# Changing a minibinder against a DUF413 protein

The target is a DUF413 domain-containing protein from Zooshikella, possibly just one domain of it, and the binder is an 89-residue minibinder.

Target sequence: MSTATLSQSFNTVKRFFDDVHFPYGFQRSGFFSIRESNTLTSIGDALKALSEGSREPQSDEETNFVRVVRGEAAPSTFVEKTWMKYLNKINMEDAYTAVYFDED

Starting design: SEEEKEEFVEKLKGIIDELYEKLVEEIPEDYSEEQREVEKEGLKEEFEEMLEKAEKGESKEEILEEIAEMLYDFSEKLGEEFEEKYLNQ

Co-folded model of the target and the binder:
């Protein structure tokens, strides 16, 4: 709940959308609460970059988030739970298995 | 103190019950039954976490501030009313 001006965590300029998986937005998808939807929209661009490794974590919160997305810790914060829920929804077609075990 | 914590926990339960009913009314009318249930369950989980923080002795003001932030995601009116009632200094 820190202020964005001192950047502790997950600062980003751009709102996050995923029109491919959620053409009517997160809030109207049937999967996300209003708070989850607002979290994804406001900081999802930073979460995606951290998850992909294109942004280096700069705070303890971001470092812990990266550990969670790597499977090294269980999600514990609202941000971590929300992002993992988002990833699970977009990868439900066994894309996680295909990405990691593509020899099948 | 332990007595002050227990009094706050009991008062917080009452606050949460009232807020839950108001927030359910703020769920958009065009939500499907599935979206409505997702929202209700999310609200319950958030309020349960706040009660757990109160039981662990986290500060009353910090918990009330988290509630206010949650309310602002739904309705500026509810957030402002809550701050006026519980956080106005």
């Amino acid at each position: 709940m820190s202020t964005a001006t001192l950047s502790q965590s997950f600062n980003t300029v751009k709102r996050f959308f995923d029109d491919v998986h959620f053409p009517y937005g997160f809030q109207r998808s049937g999967f996300f609460s209003i708070r989850e939807s607002n979290t994804l929209t406001s900081i999802g661009d930073a979460l995606k970059a951290l998850s992909e490794g294109s942004r280096e974590p700069q705070s303890d919160e971001e470092t812990n988030f990266v550990r969670v997305v790597r499977g090294e810790a269980a999600p514990s914060t609202f941000v971590e739970k929300t992002w993992m829920k988002y990833l699970n929804k977009i990868n439900m077609e066994d894309a996680y298995t295909a990405v990691y075990f593509d020899e099948d | 103190s332990e007595e002050e914590k227990e009094e706050f926990v009991e008062k917080l339960k009452g606050i949460i019950d009232e807020l839950y009913e108001k927030l359910v009314e703020e769920i958009p009318e065009d939500y499907s039954e599935e979206q409505r249930e997702v929202e209700k369950e999310g609200l319950k989980e958030e309020f349960e976490e706040m009660l757990e923080k109160a039981e662990k002795g986290e500060s009353k003001e910090e918990i009330l501030e988290e509630i206010a932030e949650m309310l602002y995601d739904f309705s500026e009116k509810l957030g402002e009313e809550f701050e006026e009632k519980y956080l106005n200094q």

The starting design lays its second helix across the target's Q27 to R35 stretch and out toward F78 and K81, supported by the preceding loop and the third helix. The binder's D30, Y31 and Q35 gather around target Q27 and R28. In the middle, its V38, E39 and F74 meet target residues F31 to I34. Its E46 and D73 form salt bridges with target R35, and its E49 forms one with target K81.

None of these binders has been made or tested, and all structures and binding effects are predictions. Changes are always to the binder, and each mutant is compared with the current lead, initially the starting design.

## Q35R+V38L

Binder Q35 hydrogen-bonds to the backbone of target Q27 and R28, while V38 rests on target F31 and F32. What do larger side chains do here?

Predicted affinity decreases, and the starting design stays. The mutant has no reliable placement. Arginine may be repelled by target R28, or leucine may crowd the phenylalanines.

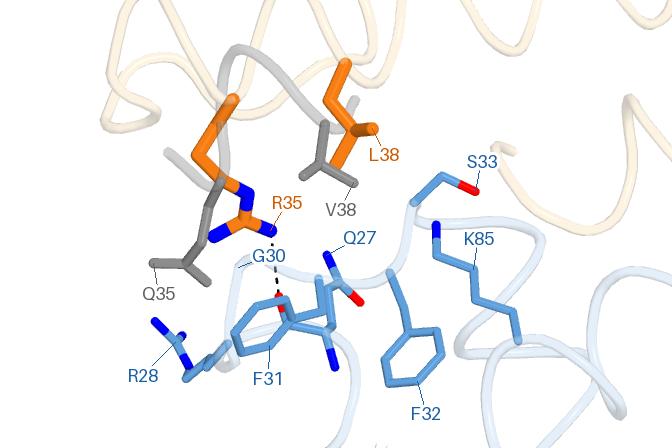
Q35R+V38L near target Q27, R28, F31 and F32, with old side chains gray, new ones orange and target residues blue. These views use one predicted model apiece and draw its polar contacts as dashes; the discussion ignores those that don't recur across predictions.

## E46Q

Binder E46 lies against target R35 and F78, forming a salt bridge with the arginine. What follows from removing its charge?

Predicted affinity increases, making this the current lead. Glutamine keeps the packing without the salt bridge. A neutral amide is probably cheaper than a carboxylate to pull out of water beside an aromatic ring.

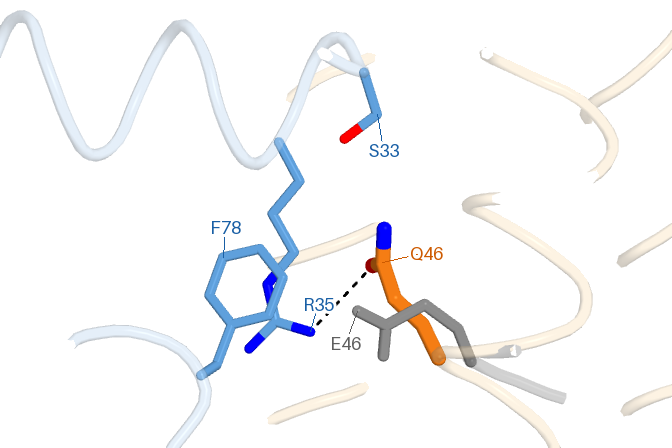
E46Q beside target S33, R35 and F78.

## V38T

In the current lead, binder V38 touches target F32. How does threonine, similar in shape but polar, compare?

The mutant shows a large decrease in predicted affinity and is dropped. No dependable pose emerges. In this setting, the hydroxyl may lack a partner to repay its burial.

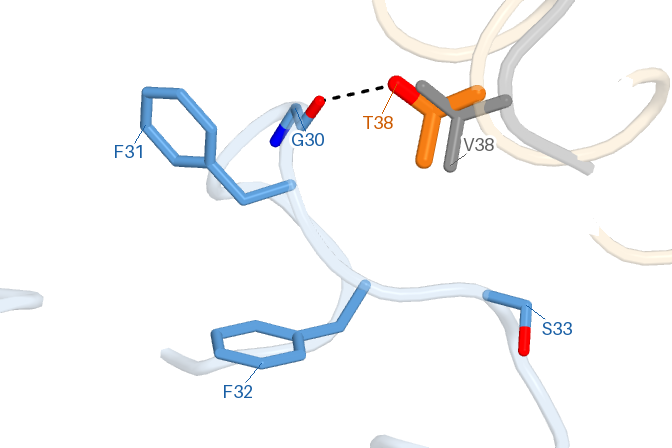
V38T beside target G30, F31, F32 and S33.

## Q46E+E49D

Binder Q46 sits against target R35 and F78, and E49 pairs with target K81. What if the first regains its charge and the second is shortened?

The current lead stays, because predicted affinity decreases. Both acids form salt bridges, E46 with target R35 and D49 with target K81. Undoing E46Q could account for the loss without any harm from aspartate.

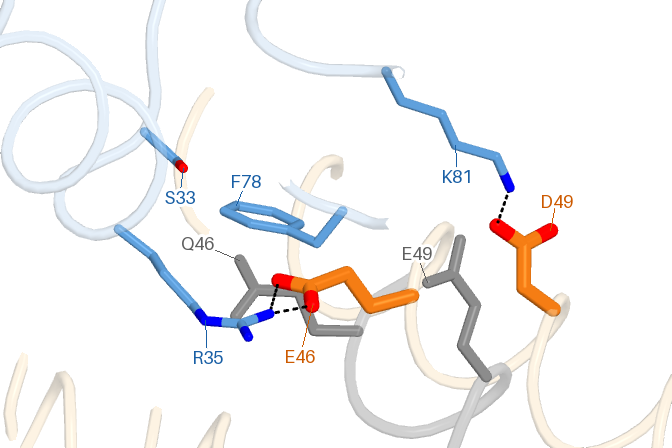
Q46E+E49D with target R35, F78 and K81.

## Q35E+E49Y

Binder Q35 now only brushes target Q27 to G30, while E49 bridges to target K81. How do an acid and an aromatic ring fare in their places?

Predicted affinity decreases, and neither is kept. E35 gains a salt bridge with target R28, which also hydrogen-bonds to the backbone of binder D30. Y49, however, loses the lysine and only grazes target S76 and T77. Either change could be responsible.

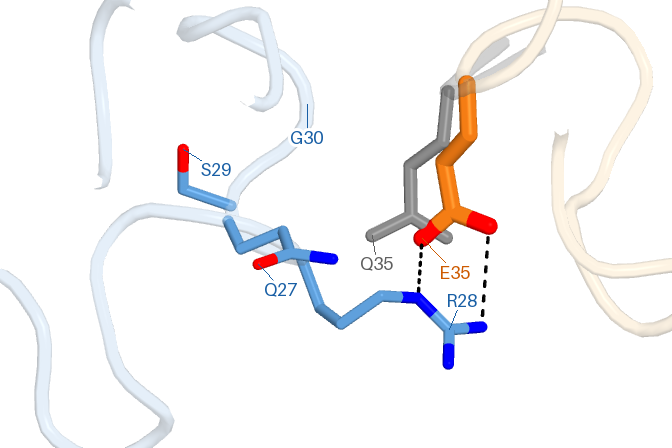
Q35E beside target Q27, R28, S29 and G30.

## E39Q+Q46E

Binder E39 lies on target S33 and I34 and hydrogen-bonds to the I34 backbone, while Q46 touches target R35 and F78. What does swapping acid and amide do?

A steep decrease in predicted affinity rules this mutant out, and its pose is uncertain. Earlier designs dock with E46, so suspicion falls on E39Q: the carboxylate may be the better acceptor for a backbone NH.

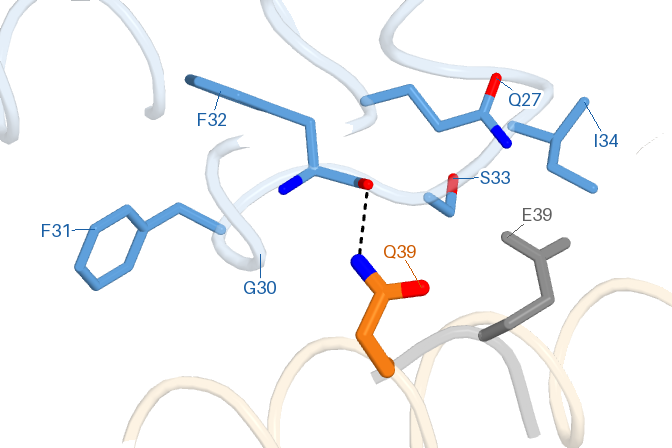
E39Q among target F32, S33 and I34.

## Y31F+M70I+D73T

Binder Y31 hydrogen-bonds to target Q27, M70 leans on target R35, and D73 now hydrogen-bonds to target N38. What comes of changing all three?

Predicted affinity increases, and the mutant becomes the current lead. Binder F31 packs against target Q27 and I34, I70 against R35, and T73 against I34 and R35. Binder E69 also gains a salt bridge with that arginine. Better nonpolar cover of target I34 is a plausible cause, though no change is isolated.

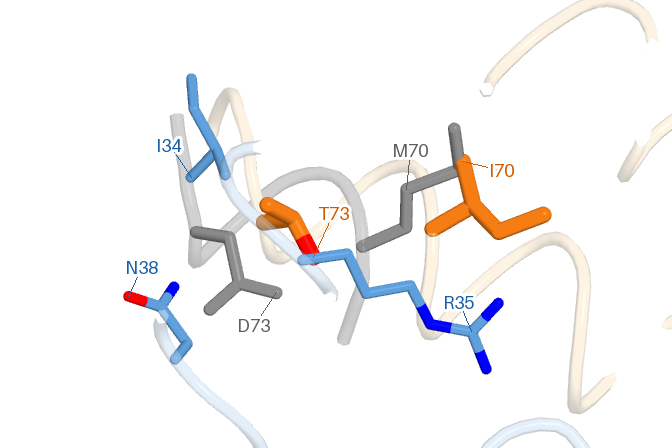
D73T+M70I around target I34, R35 and N38.

## E49A+T73V

Binder E49 pairs with target K81, and T73 contacts target I34 and R35. How do two nonpolar replacements perform?

Both are carried forward, as predicted affinity increases. A49 hardly reaches the lysine, while V73 keeps threonine's contacts. Elsewhere, binder V38 picks up target G30, and binder E45 comes near the like-charged target E36. Valine's extra methyl may suit target I34 enough to outweigh the lost salt bridge.

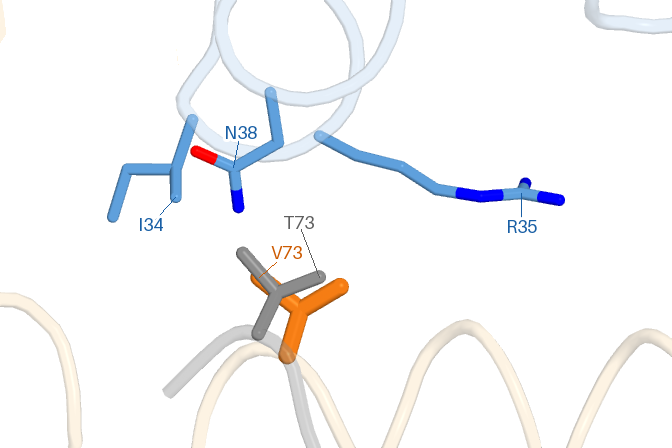
T73V beside target I34, R35 and N38.

## E34R

Binder E34 makes only glancing contact with target G30. What does reversing its charge do?

Predicted affinity decreases sharply, so the change is discarded. The mutant has no trustworthy pose. So light a contact does not explain this, although the acid may help through longer-range attraction to target R28.

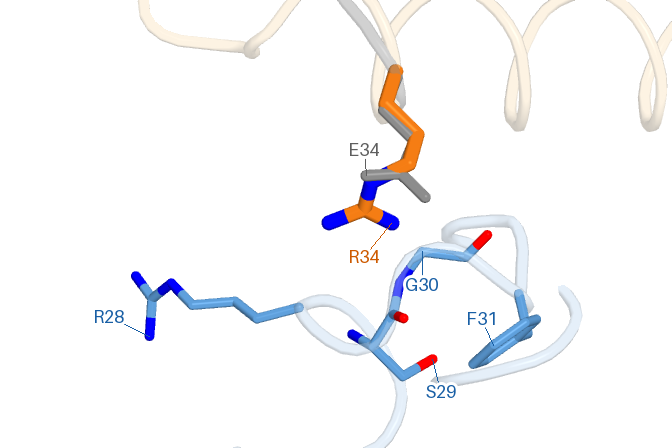
E34R, overlaid on the earlier design's pose, near target R28, S29, G30 and F31.

## Q46E

Binder Q46 now hydrogen-bonds to target R35 and rests on target F78. How does glutamate alone do in this setting?

It decreases predicted affinity, and glutamine stays. The salt bridge with target R35 returns and the F78 contact persists, again suggesting that the ion pair does not repay burying the charge.

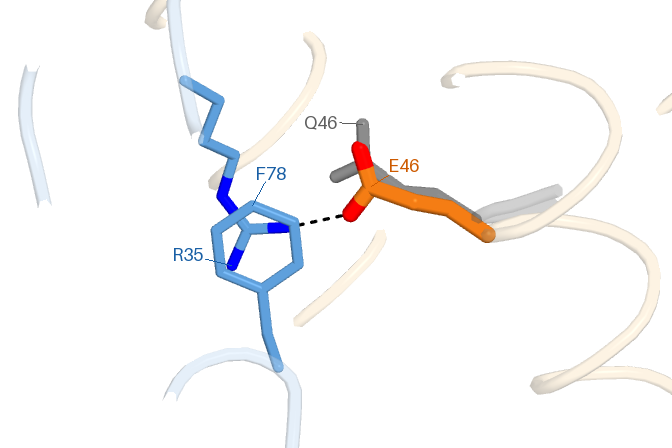
Q46E with target R35 and F78.

## E34S

What if binder E34, at the fringe of target G30, becomes a small, neutral serine?

The decrease in predicted affinity is large, with no settled pose, and E34 stays. Since serine adds neither bulk nor positive charge, losing glutamate itself seems to be the problem.

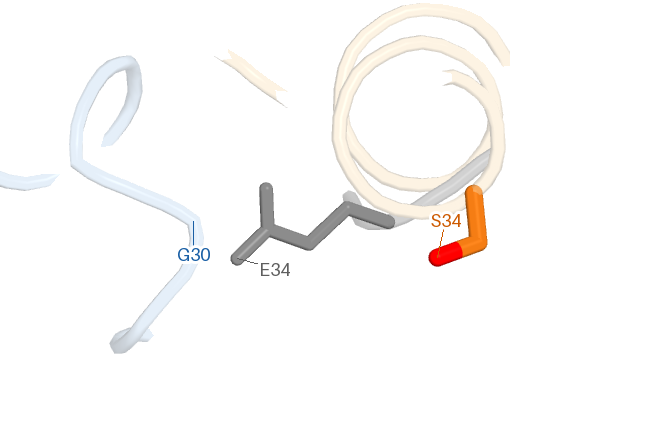
E34S next to target G30.

## E34R+I63V

Binder E34 skims target G30, and I63, in the third helix, has no lasting target contact. How do arginine and valine do together?

Predicted affinity decreases heavily, leaving the current lead in place. The pose is unreliable, as with E34R alone, so little can be learned about I63V.

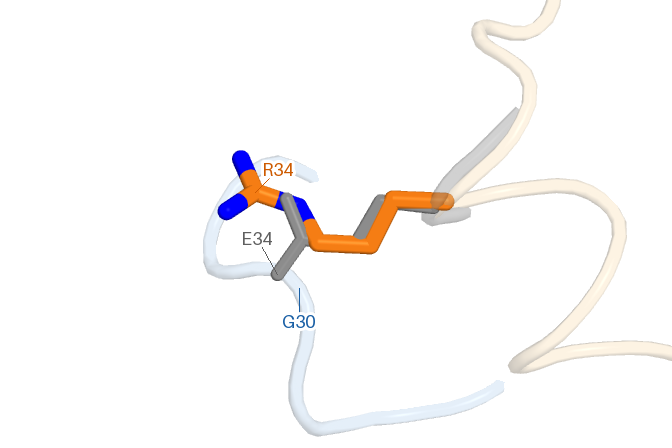
E34R near target G30, overlaid on the earlier design's pose.

## E34R+V38T+F74L

Binder E34 grazes target G30, V38 sits on target G30 and F32, and F74 just reaches target I34. What does this combination bring?

It brings a large decrease in predicted affinity and is set aside. No convincing pose is found. E34R could suffice to explain that, masking the other changes.

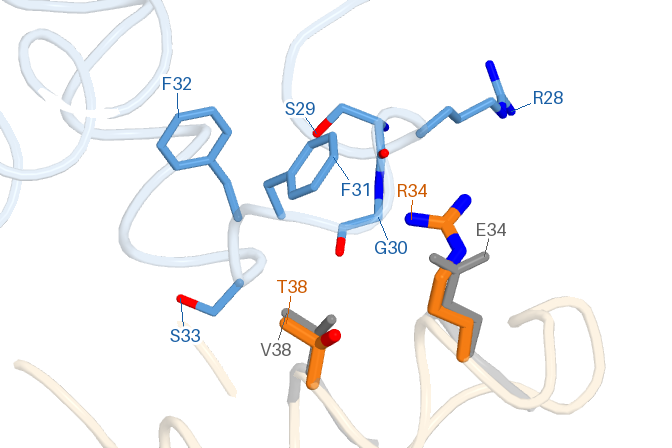
V38T+E34R, overlaid on the earlier design's pose, along target R28 to S33.

## V38T+A49D

Binder V38 contacts target G30 and F32, while A49 scarcely meets target K81. What happens when both turn polar?

Predicted affinity increases, and this becomes the current lead. T38 hydrogen-bonds to the backbone of target G30 and packs against F32 and S33, while D49 restores the salt bridge to K81. Binder K53 gains a hydrogen bond to the target's S76 backbone, and binder E45 no longer sits close to target E36.

V38T fared badly earlier, so intervening changes may have brought its hydroxyl within reach of a partner. A49D could also supply much of the gain.

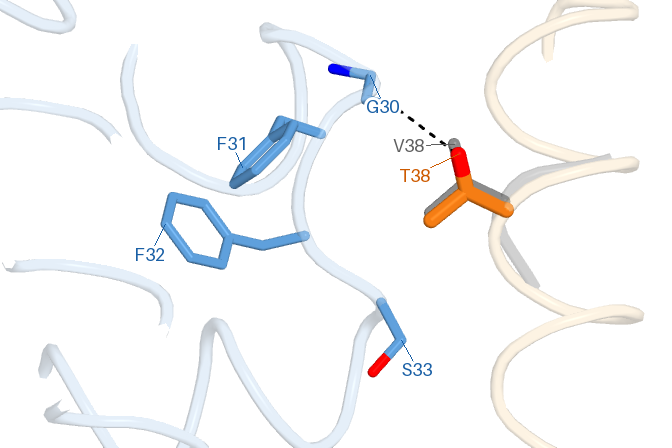
V38T beside target G30, F31, F32 and S33.

## G42S+E62A

Neither binder G42, in the second helix, nor E62, in the third, touches the target consistently. Does changing them matter?

Predicted affinity decreases greatly, and both are rejected. The new residues make no steady contact either, but the binder shifts: Q35 loses the backbone of target Q27, K53 that of S76, and I70 its packing on R35. Position 42 lies between interface positions on its helix, so even serine may be too big, though E62A cannot be excluded.

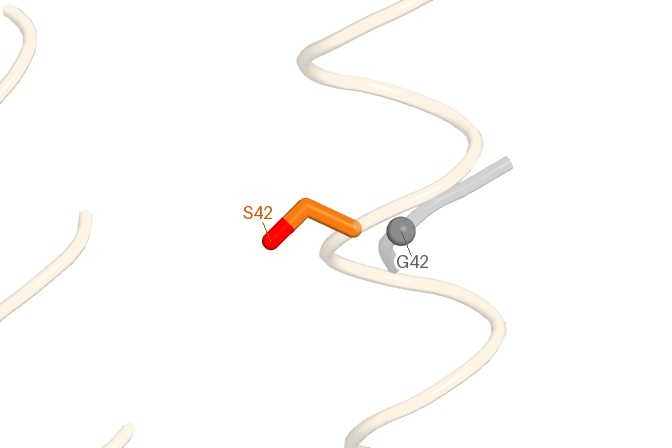
G42S, with the old binder overlaid on the new pose and no target residue near enough to draw.

## F31Q+E34S+E39Y

Binder F31 lies against target Q27 and I34, E34 against G30, and E39 against S33 and I34, where it bonds to the backbone. What follows from replacing them together?

The current lead holds, as predicted affinity decreases sharply and the pose becomes uncertain. E34S is already costly alone, and losing the ring's packing and the backbone hydrogen bond may add to that.

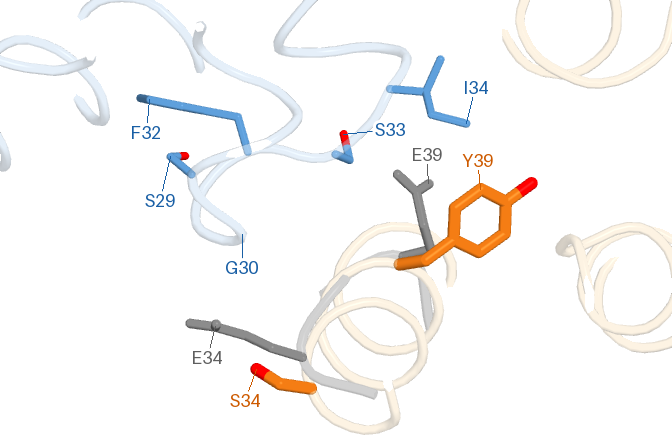
E39Y+E34S, overlaid on the earlier design's pose, near target G30, S33 and I34.

## Q35S+D49E

Binder Q35 hydrogen-bonds to the backbone of target Q27, and D49 pairs with target K81. What if one shrinks and the other lengthens?

The mutant suffers a large decrease in predicted affinity, has no clear pose and is dropped. Glutamate at 49 reaches the lysine in earlier designs, so the likelier cause is that serine is too short to span to the backbone.

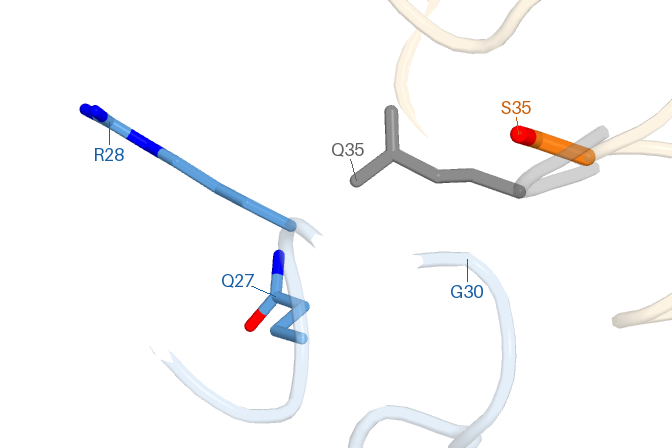
Q35S, overlaid on the earlier design's pose, near target Q27, R28 and G30.

## The final design

The best design overall is the one produced by V38T+A49D. It differs from the start by Y31F+V38T+E46Q+E49D+M70I+D73V, with far higher predicted affinity and a confidently modelled interface.

Final sequence: SEEEKEEFVEKLKGIIDELYEKLVEEIPEDFSEEQRETEKEGLKEQFEDMLEKAEKGESKEEILEEIAEILYVFSEKLGEEFEEKYLNQ

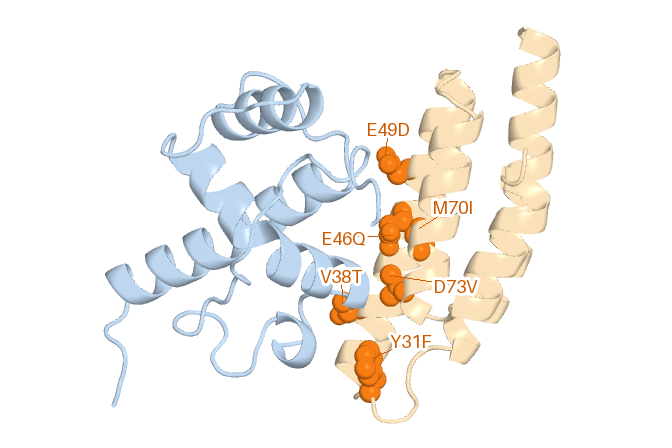
The final complex, with the target pale blue, the binder pale orange and side chains that differ from the start as orange spheres.

## What does this target want from a binder?

The predictions favor polar side chains that meet the target's exposed backbone: binder Q35 at Q27, E39 at I34 and, in the final setting, T38 at G30. They also favor nonpolar cover, with binder F31, I70 and V73 around target I34 and R35, although these arrived in combinations.

The preferred charge depends on location. Binder E66 and E69 pair with target R35, and D49 with target K81, though alanine at 49 is also tolerated. Position 46, beside target R35 and F78, does better with neutral glutamine.

The predictions argue against an acid at binder position 46 and against replacing E34, however minor its contact looks. With less certainty, they favor leaving Q35, E39 and G42 alone and keeping position 38 small.